The target was a YfiR family protein from Alkalimarinus.

Target sequence: MQARSENEIKAVYLYNFIKFITWPQESASENINICIYGDNPFGAQTEKLSTLKARNRPLQIIYPDKTDRPDCSVVFISPSEEKFADELLNRINDHPVLTVSDIENFTNKGGVIGFIKLGNVVKFDINLKKARASNIQISSKLLELANQVIQ

Starting minibinder: DEEEEDEALLLLALLIFINQRESNGENYEDIVDEFWDTMAEMDKNPKNKDAREAFFRRFKREIEDEEEEEERRRRRRRRQ

Modelled complex:
Amino acid sequence: MQARSENEIKAVYLYNFIKFITWPQESASENINICIYGDNPFGAQTEKLSTLKARNRPLQIIYPDKTDRPDCSVVFISPSEEKFADELLNRINDHPVLTVSDIENFTNKGGVIGFIKLGNVVKFDINLKKARASNIQISSKLLELANQVIQ
Amino acid sequence: DEEEEDEALLLLALLIFINQRESNGENYEDIVDEFWDTMAEMDKNPKNKDAREAFFRRFKREIEDEEEEEERRRRRRRRQ
């Protein structure tokens, strides 16, 4: 499978994951901020994401520096930031943020959704225990599609 | 919000299914392209549900066909 095709699929996954998540105190007038730390693997798909809505809210893509703490609903951590991931996850710890990455063992590190690859197939694991601790809700429909769910 | 979740569920199931069959990149890229085109159309014409419904009806059929094929493969394996 070509790396471009894989990243395009992950972008579609990311967009649709948002539809299964409920954040506390959501407002329809506010953007869903998607923050990408590190190298952006999604390329042109990022621009497509930024033109769409999910949960009746506009999407906005933000590219923070490692020291920035923007108001993020979703945080994607690029594999280029693997050494930084633990620090970033610790900063987010109690905030209601959907964390997503394809860093190896991401859900075991305290991330919420981790991409995995089984052969040529892109799947994902979910850390439901972390989601609950962060006060975000994940629809059981998404949980049924996950490869593994940490409870 | 239930309708939005059901459509996302169907699309994710289809993506997982296509991945599992093979890296037939042509079909894969066509599905992703059609997904984004459909979402852009929905954004332009939020009252027009026909394109979205046609898109998801097609993909629902493809998932159902694969589930039937997988069931047939399991039955043949059990007989051996």

All structures and binding effects described here came from computer prediction, not from laboratory measurement.

## Round 1: A8R, Q20L, F35L

The binder's A8 rested on target N16, K19 and F20, its Q20 on V121, and its F35 on V12 and Y15. With A8R, Q20L and F35L, predicted binding stayed about where it was. The binder shifted, R8 and L20 found no lasting partners, and L35 kept only V12. New packing elsewhere may have compensated. The starting design remained the current lead.

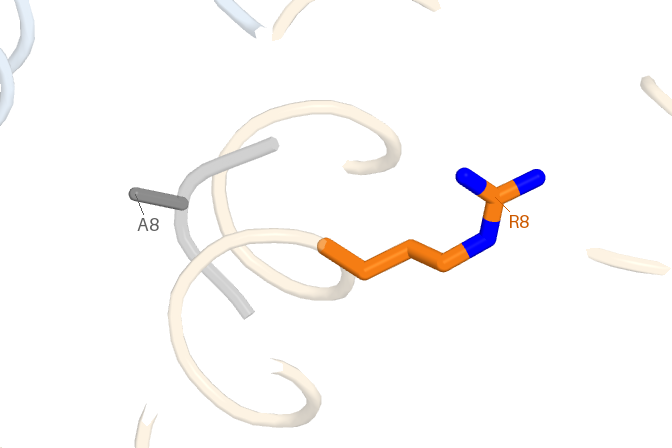
A8R with the old binder laid onto the new pose, old side chain gray and new orange, and no target residue (blue in close-ups) near enough to draw. These views use one predicted model apiece and draw its polar contacts as dashes; the text goes by what most predictions agree on, which may be fewer bonds.

## Round 2: L11V

L11V shortened a binder side chain that lay against target V12. Predicted binding improved. V11 met target N16 instead, and binder L15 gained target I9, so the smaller residue may have let the first helix settle better. This became the current lead.

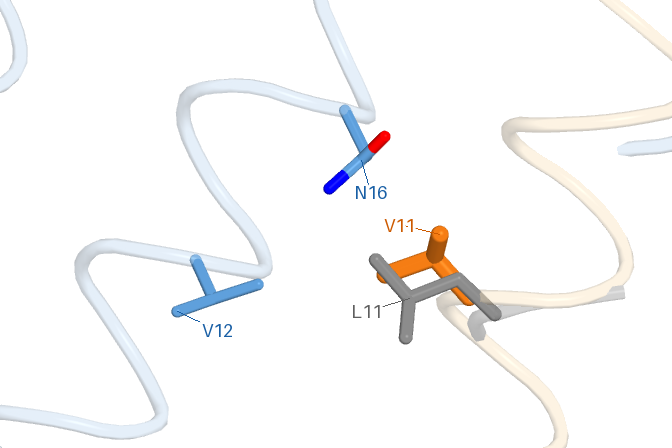
L11V with target V12 and N16.

## Round 3: A8Q, L12I

A8Q replaced the binder alanine beside target N16, K19 and F20, while L12I reshaped a leucine nestled among target Y13, N16, F17, F20 and L145. The takeaway was that predicted binding deteriorated sharply. No reliable bound structure emerged. Isoleucine branches near the backbone and may have fit poorly, but the changes could not be separated. Both were dropped.

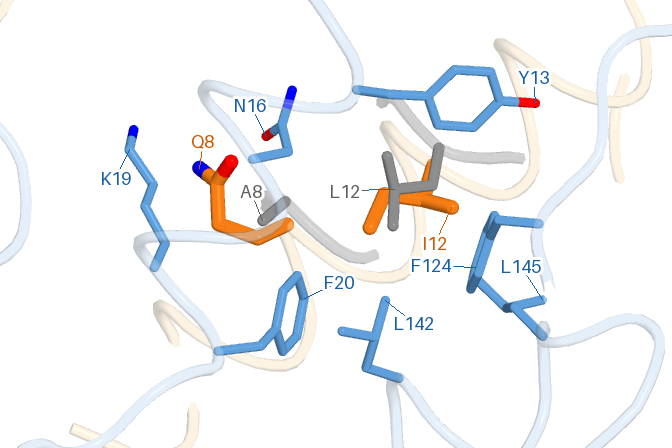
L12I and A8Q with target Y13, N16, K19, F20, L142 and L145, among others.

## Round 4: L12M, G25P, V32I

L12M revisited that mostly hydrophobic pocket. G25P altered a binder loop residue with no regular partner, and V32I enlarged one touching target R4 and V12. The modeled grip was tighter than before. M12 kept leucine's neighbors and added target F124 and L142, while I32 covered E8, I9 and V12. P25 stayed clear. Methionine's flexible reach and isoleucine's extra carbon may both have helped, and all three changes entered the current lead.

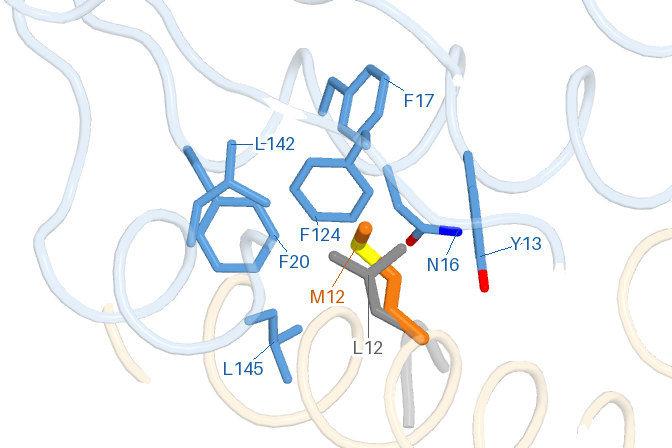
L12M with target Y13, N16, F17, F20, F124, L142 and L145.

## Round 5: M39F

The binder's M39 leaned on target Y15 and L52. The modeled complex suggested that M39F left binding roughly unchanged. The ring added target V12, but binder F35 lost V12 and Y15, so one aromatic apparently displaced another. M39 stayed.

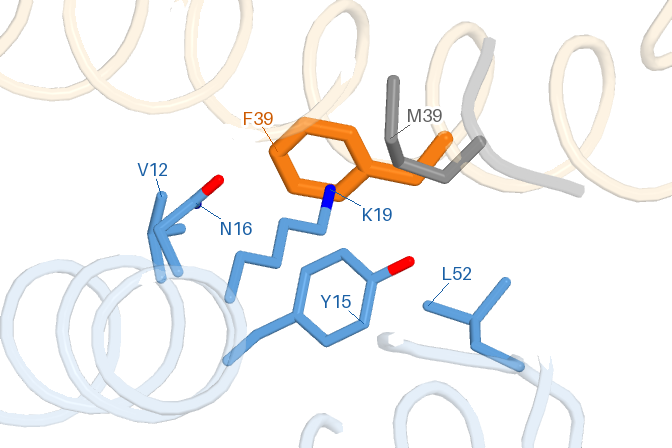
M39F with target V12, Y15, N16, K19 and L52.

## Round 6: E5N, M12Y, F35H

The binder's E5 touched target F20, hydrogen-bonded to S139 and formed a salt bridge with K141. Its M12 filled the pocket, and its F35 met target V12 and Y15. With E5N, M12Y and F35H, predicted binding went down. The binder moved, N5 disengaged and Y12 kept only target L145, perhaps being too bulky for the pocket. H35 added a hydrogen bond to target N16, but the set was discarded.

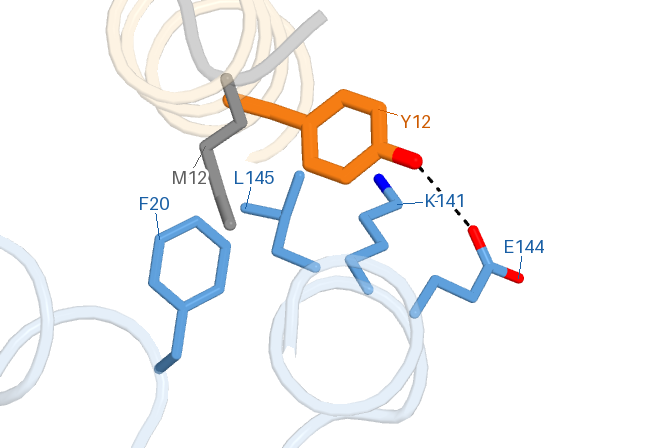
M12Y with target F20, K141, E144 and L145, the old binder laid onto the new pose.

## Round 7: A8D

A8D put an acid where the binder's alanine met target N16, K19 and F20. Predicted binding suffered. D8 formed a salt bridge with K19 but left N16, while binder E4 lost its hold on target K19 and R55. The new charge pair seemingly came at its neighbors' expense, and A8 stayed.

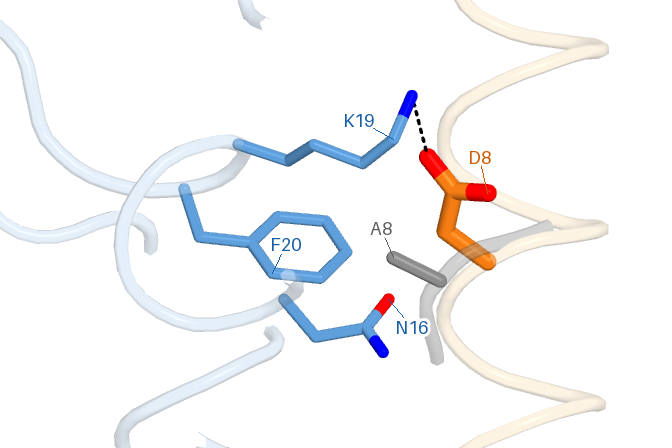
A8D with target N16, K19 and F20.

## Round 8: W36F

W36F shrank the binder ring seated among target A11, V12, Y15, Q45, K48, L49 and L52. The upshot was weaker predicted binding. F36 touched the same residues, so the contacts alone did not explain it, though a smaller ring might fill the hollow less snugly. W36 was kept.

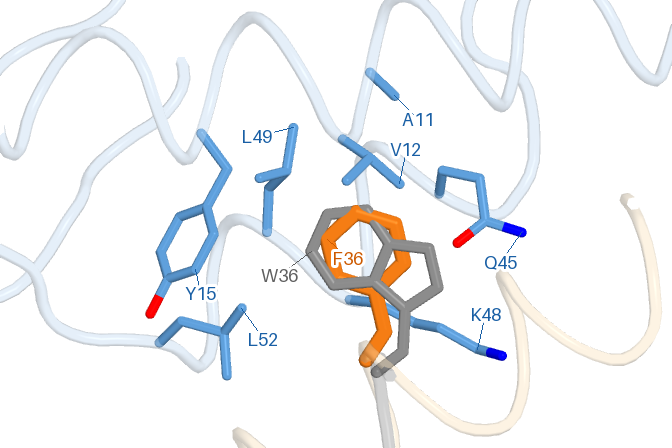
W36F with target A11, V12, Y15, Q45, K48, L49 and L52.

## Round 9: E2D, E5D, I32Q

E2D and E5D shortened two binder acids: E2 grazed target K141, while E5 engaged F20, S139 and K141. I32Q made the residue covering target E8, I9 and V12 polar. The predicted grip was far looser, with no trustworthy bound structure. Lost reach or lost hydrophobic packing could have been responsible. None of the changes was kept.

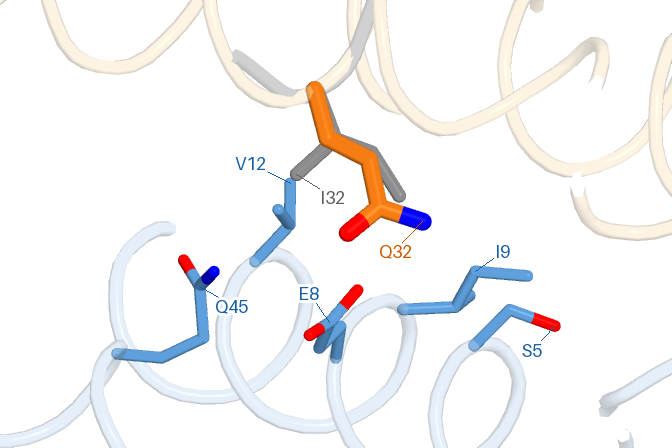
I32Q with target S5, E8, I9, V12 and Q45.

## Round 10: V11L, E29Q, I32V

The binder's V11 brushed target V12 and N16, its E29 sat near the like-charged E8, and its I32 covered E8, I9 and V12. The model suggested that V11L, E29Q and I32V loosened binding. Q29 hydrogen-bonded to target R4, but L11 made only glancing contact and V32 kept just V12. Undoing two earlier changes probably outweighed the new bond, and the current lead stood.

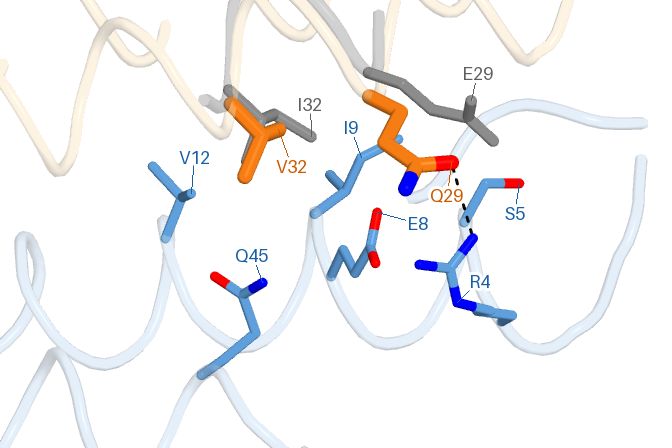
I32V and E29Q with target R4, S5, E8, I9, V12 and Q45.

## Round 11: E4R, E5Y, E22P

The binder's E4 touched target K19 and bonded to R55's backbone, its E5 engaged F20, S139 and K141, and its E22 had no lasting partner. With E4R, E5Y and E22P, predicted binding fell. R4 now faced the target's positive R55, Y5 kept its neighbors without the polar bonds, and P22 stayed clear. Removing acids beside a basic patch was the likely cost. The set was dropped.

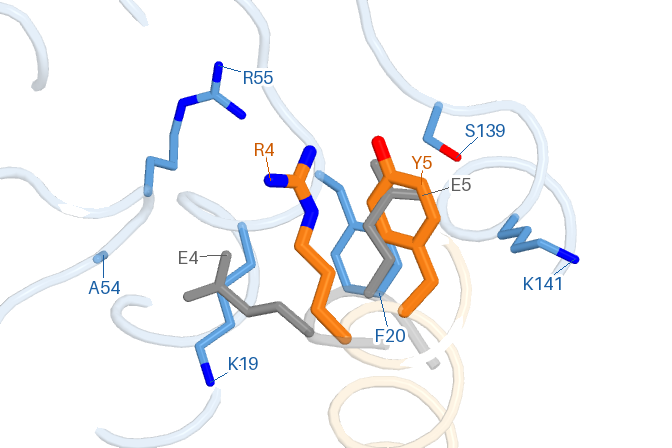
E5Y and E4R with target K19, F20, A54, R55, S139 and K141.

## Round 12: W36L

W36L put leucine in place of the binder tryptophan lodged between target V12, Y15, L49, L52 and their neighbors. Predicted binding suffered badly. L36 reached only target K48, and new polar contacts nearby did not make up for it. Taken with W36F, this implied that the hollow needed a large ring. W36 stayed.

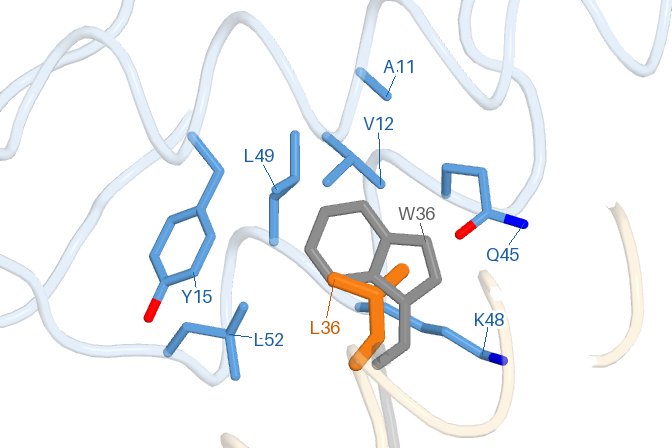
W36L with target A11, V12, Y15, Q45, K48, L49 and L52.

## Round 13: L15A

L15A trimmed a binder side chain lying across target V12 and Y13. The takeaway was that predicted binding deteriorated. A15 retained only Y13, and binder I32 lost target I9 and V12, hinting that leucine supported the packing of both helices. L15 was retained.

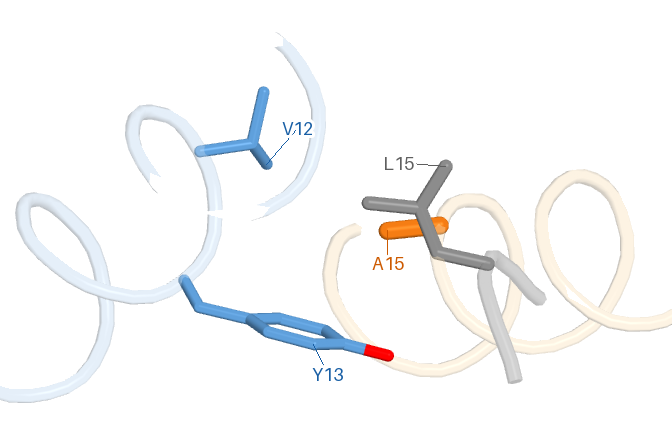
L15A with target V12 and Y13.

## Round 14: E29R, D43Q

E29R reversed the binder's charge near target E8. D43Q lengthened and neutralized a residue that touched target L52 and bonded to K53's backbone. The modeled grip was tighter. R29 formed a salt bridge with E8, though it also neared the target's positive R4. Q43 bonded to the backbones of target T51 and K53 and rested on L52 and K53. Either change could have helped, and both joined the current lead.

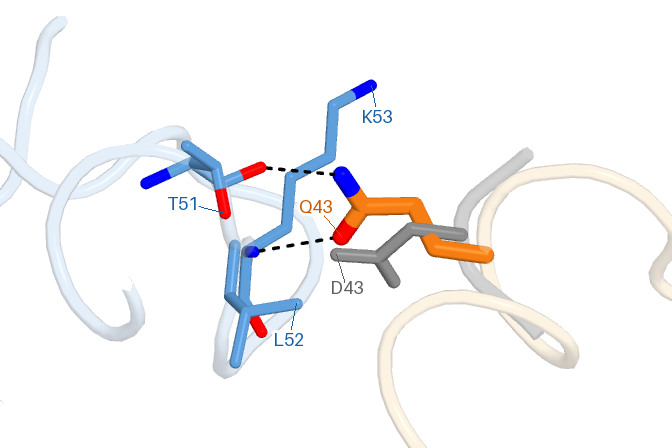
D43Q with target T51, L52 and K53.

## Round 15: E5D, I16T

E5D shortened the binder acid engaging target F20, S139 and K141, and I16T added polarity where isoleucine skimmed target Y13, V122 and L145. The modeled complex suggested looser binding. The binder slid, D5 lost its partners and T16 only grazed L145. Aspartate may have been too short, or threonine too polar. Neither was kept.

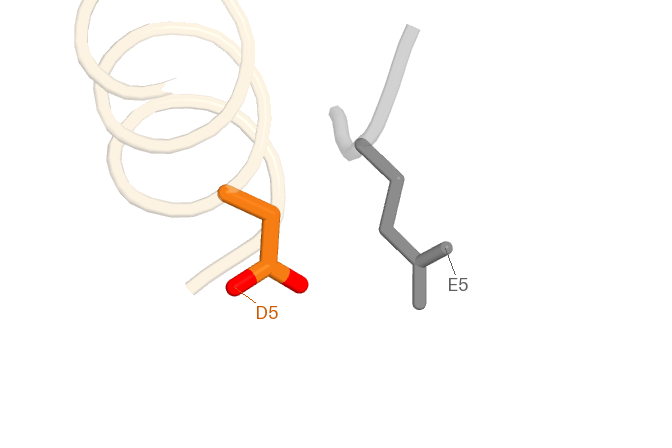
E5D with the old binder laid onto the new pose and no target residue near enough to draw.

## Round 16: A8N, I16V

A8N replaced the binder alanine beside target N16, K19 and F20, and I16V trimmed the isoleucine skimming Y13, V122 and L145. Predicted binding went up. The binder repositioned, with N8 hydrogen-bonding to K19 and touching F20, and V16 resting on L145. Binder E4 and E7 gained salt bridges to K19 as E5 gave up its bonds to S139 and K141. That exchange may explain the gain, though neither change was isolated. Both were kept.

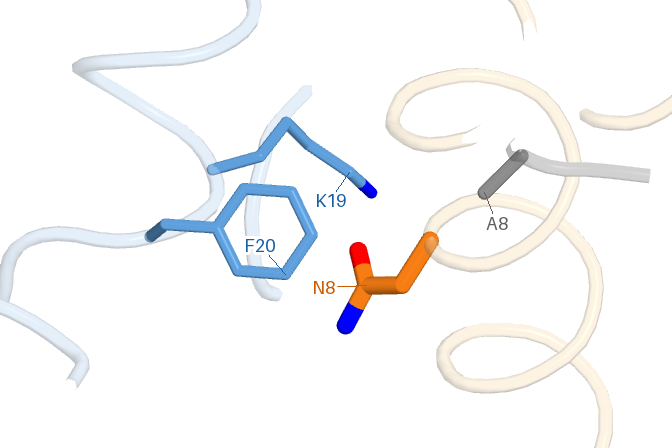
A8N with target K19 and F20.

## What the predictions favor

The best design came from round 16 and carried A8N, L11V, L12M, I16V, G25P, E29R, V32I and D43Q. Its interface was modeled confidently, and its predicted binding was far better than at the start.

Final sequence: DEEEEDENLLVMALLVFINQRESNPENYRDIIDEFWDTMAEMQKNPKNKDAREAFFRRFKREIEDEEEEEERRRRRRRRQ

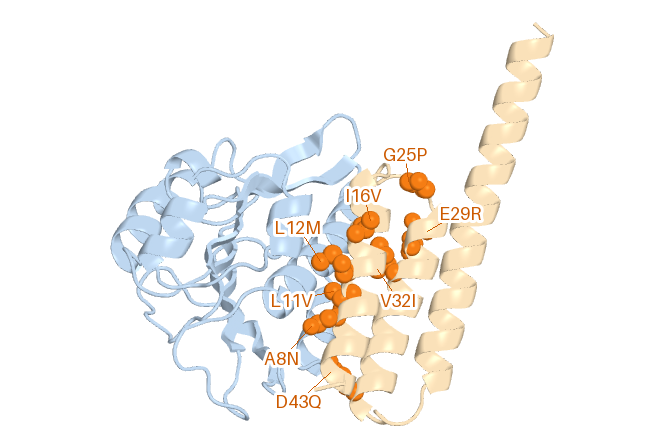
The final complex, target pale blue and binder pale orange, with side chains that differ from the start as orange spheres.

The predictions favored a hydrophobic core, with the clearest evidence for tryptophan at binder position 36, in the hollow around target V12, Y15, L49 and L52. Single changes also supported valine at 11 and leucine at 15. Methionine at 12, finally against target F20, K141 and L145, and isoleucine at 32, over E8, I9 and V12, succeeded as part of a group. Position 39 accepted methionine or phenylalanine.

Around that core, the models favored binder acids at 4 and 7 and a neutral asparagine at 8 facing target K19, with glutamine at 43 along the target's L52 and K53.

The predictions argued against shrinking binder W36 or L15, or placing aspartate at 8. With less certainty, since these came in combinations, they also disfavored isoleucine or tyrosine at 12, polar residues at 16 or 32, arginine at 4, and replacing E5, even though its polar bonds were absent from the final model.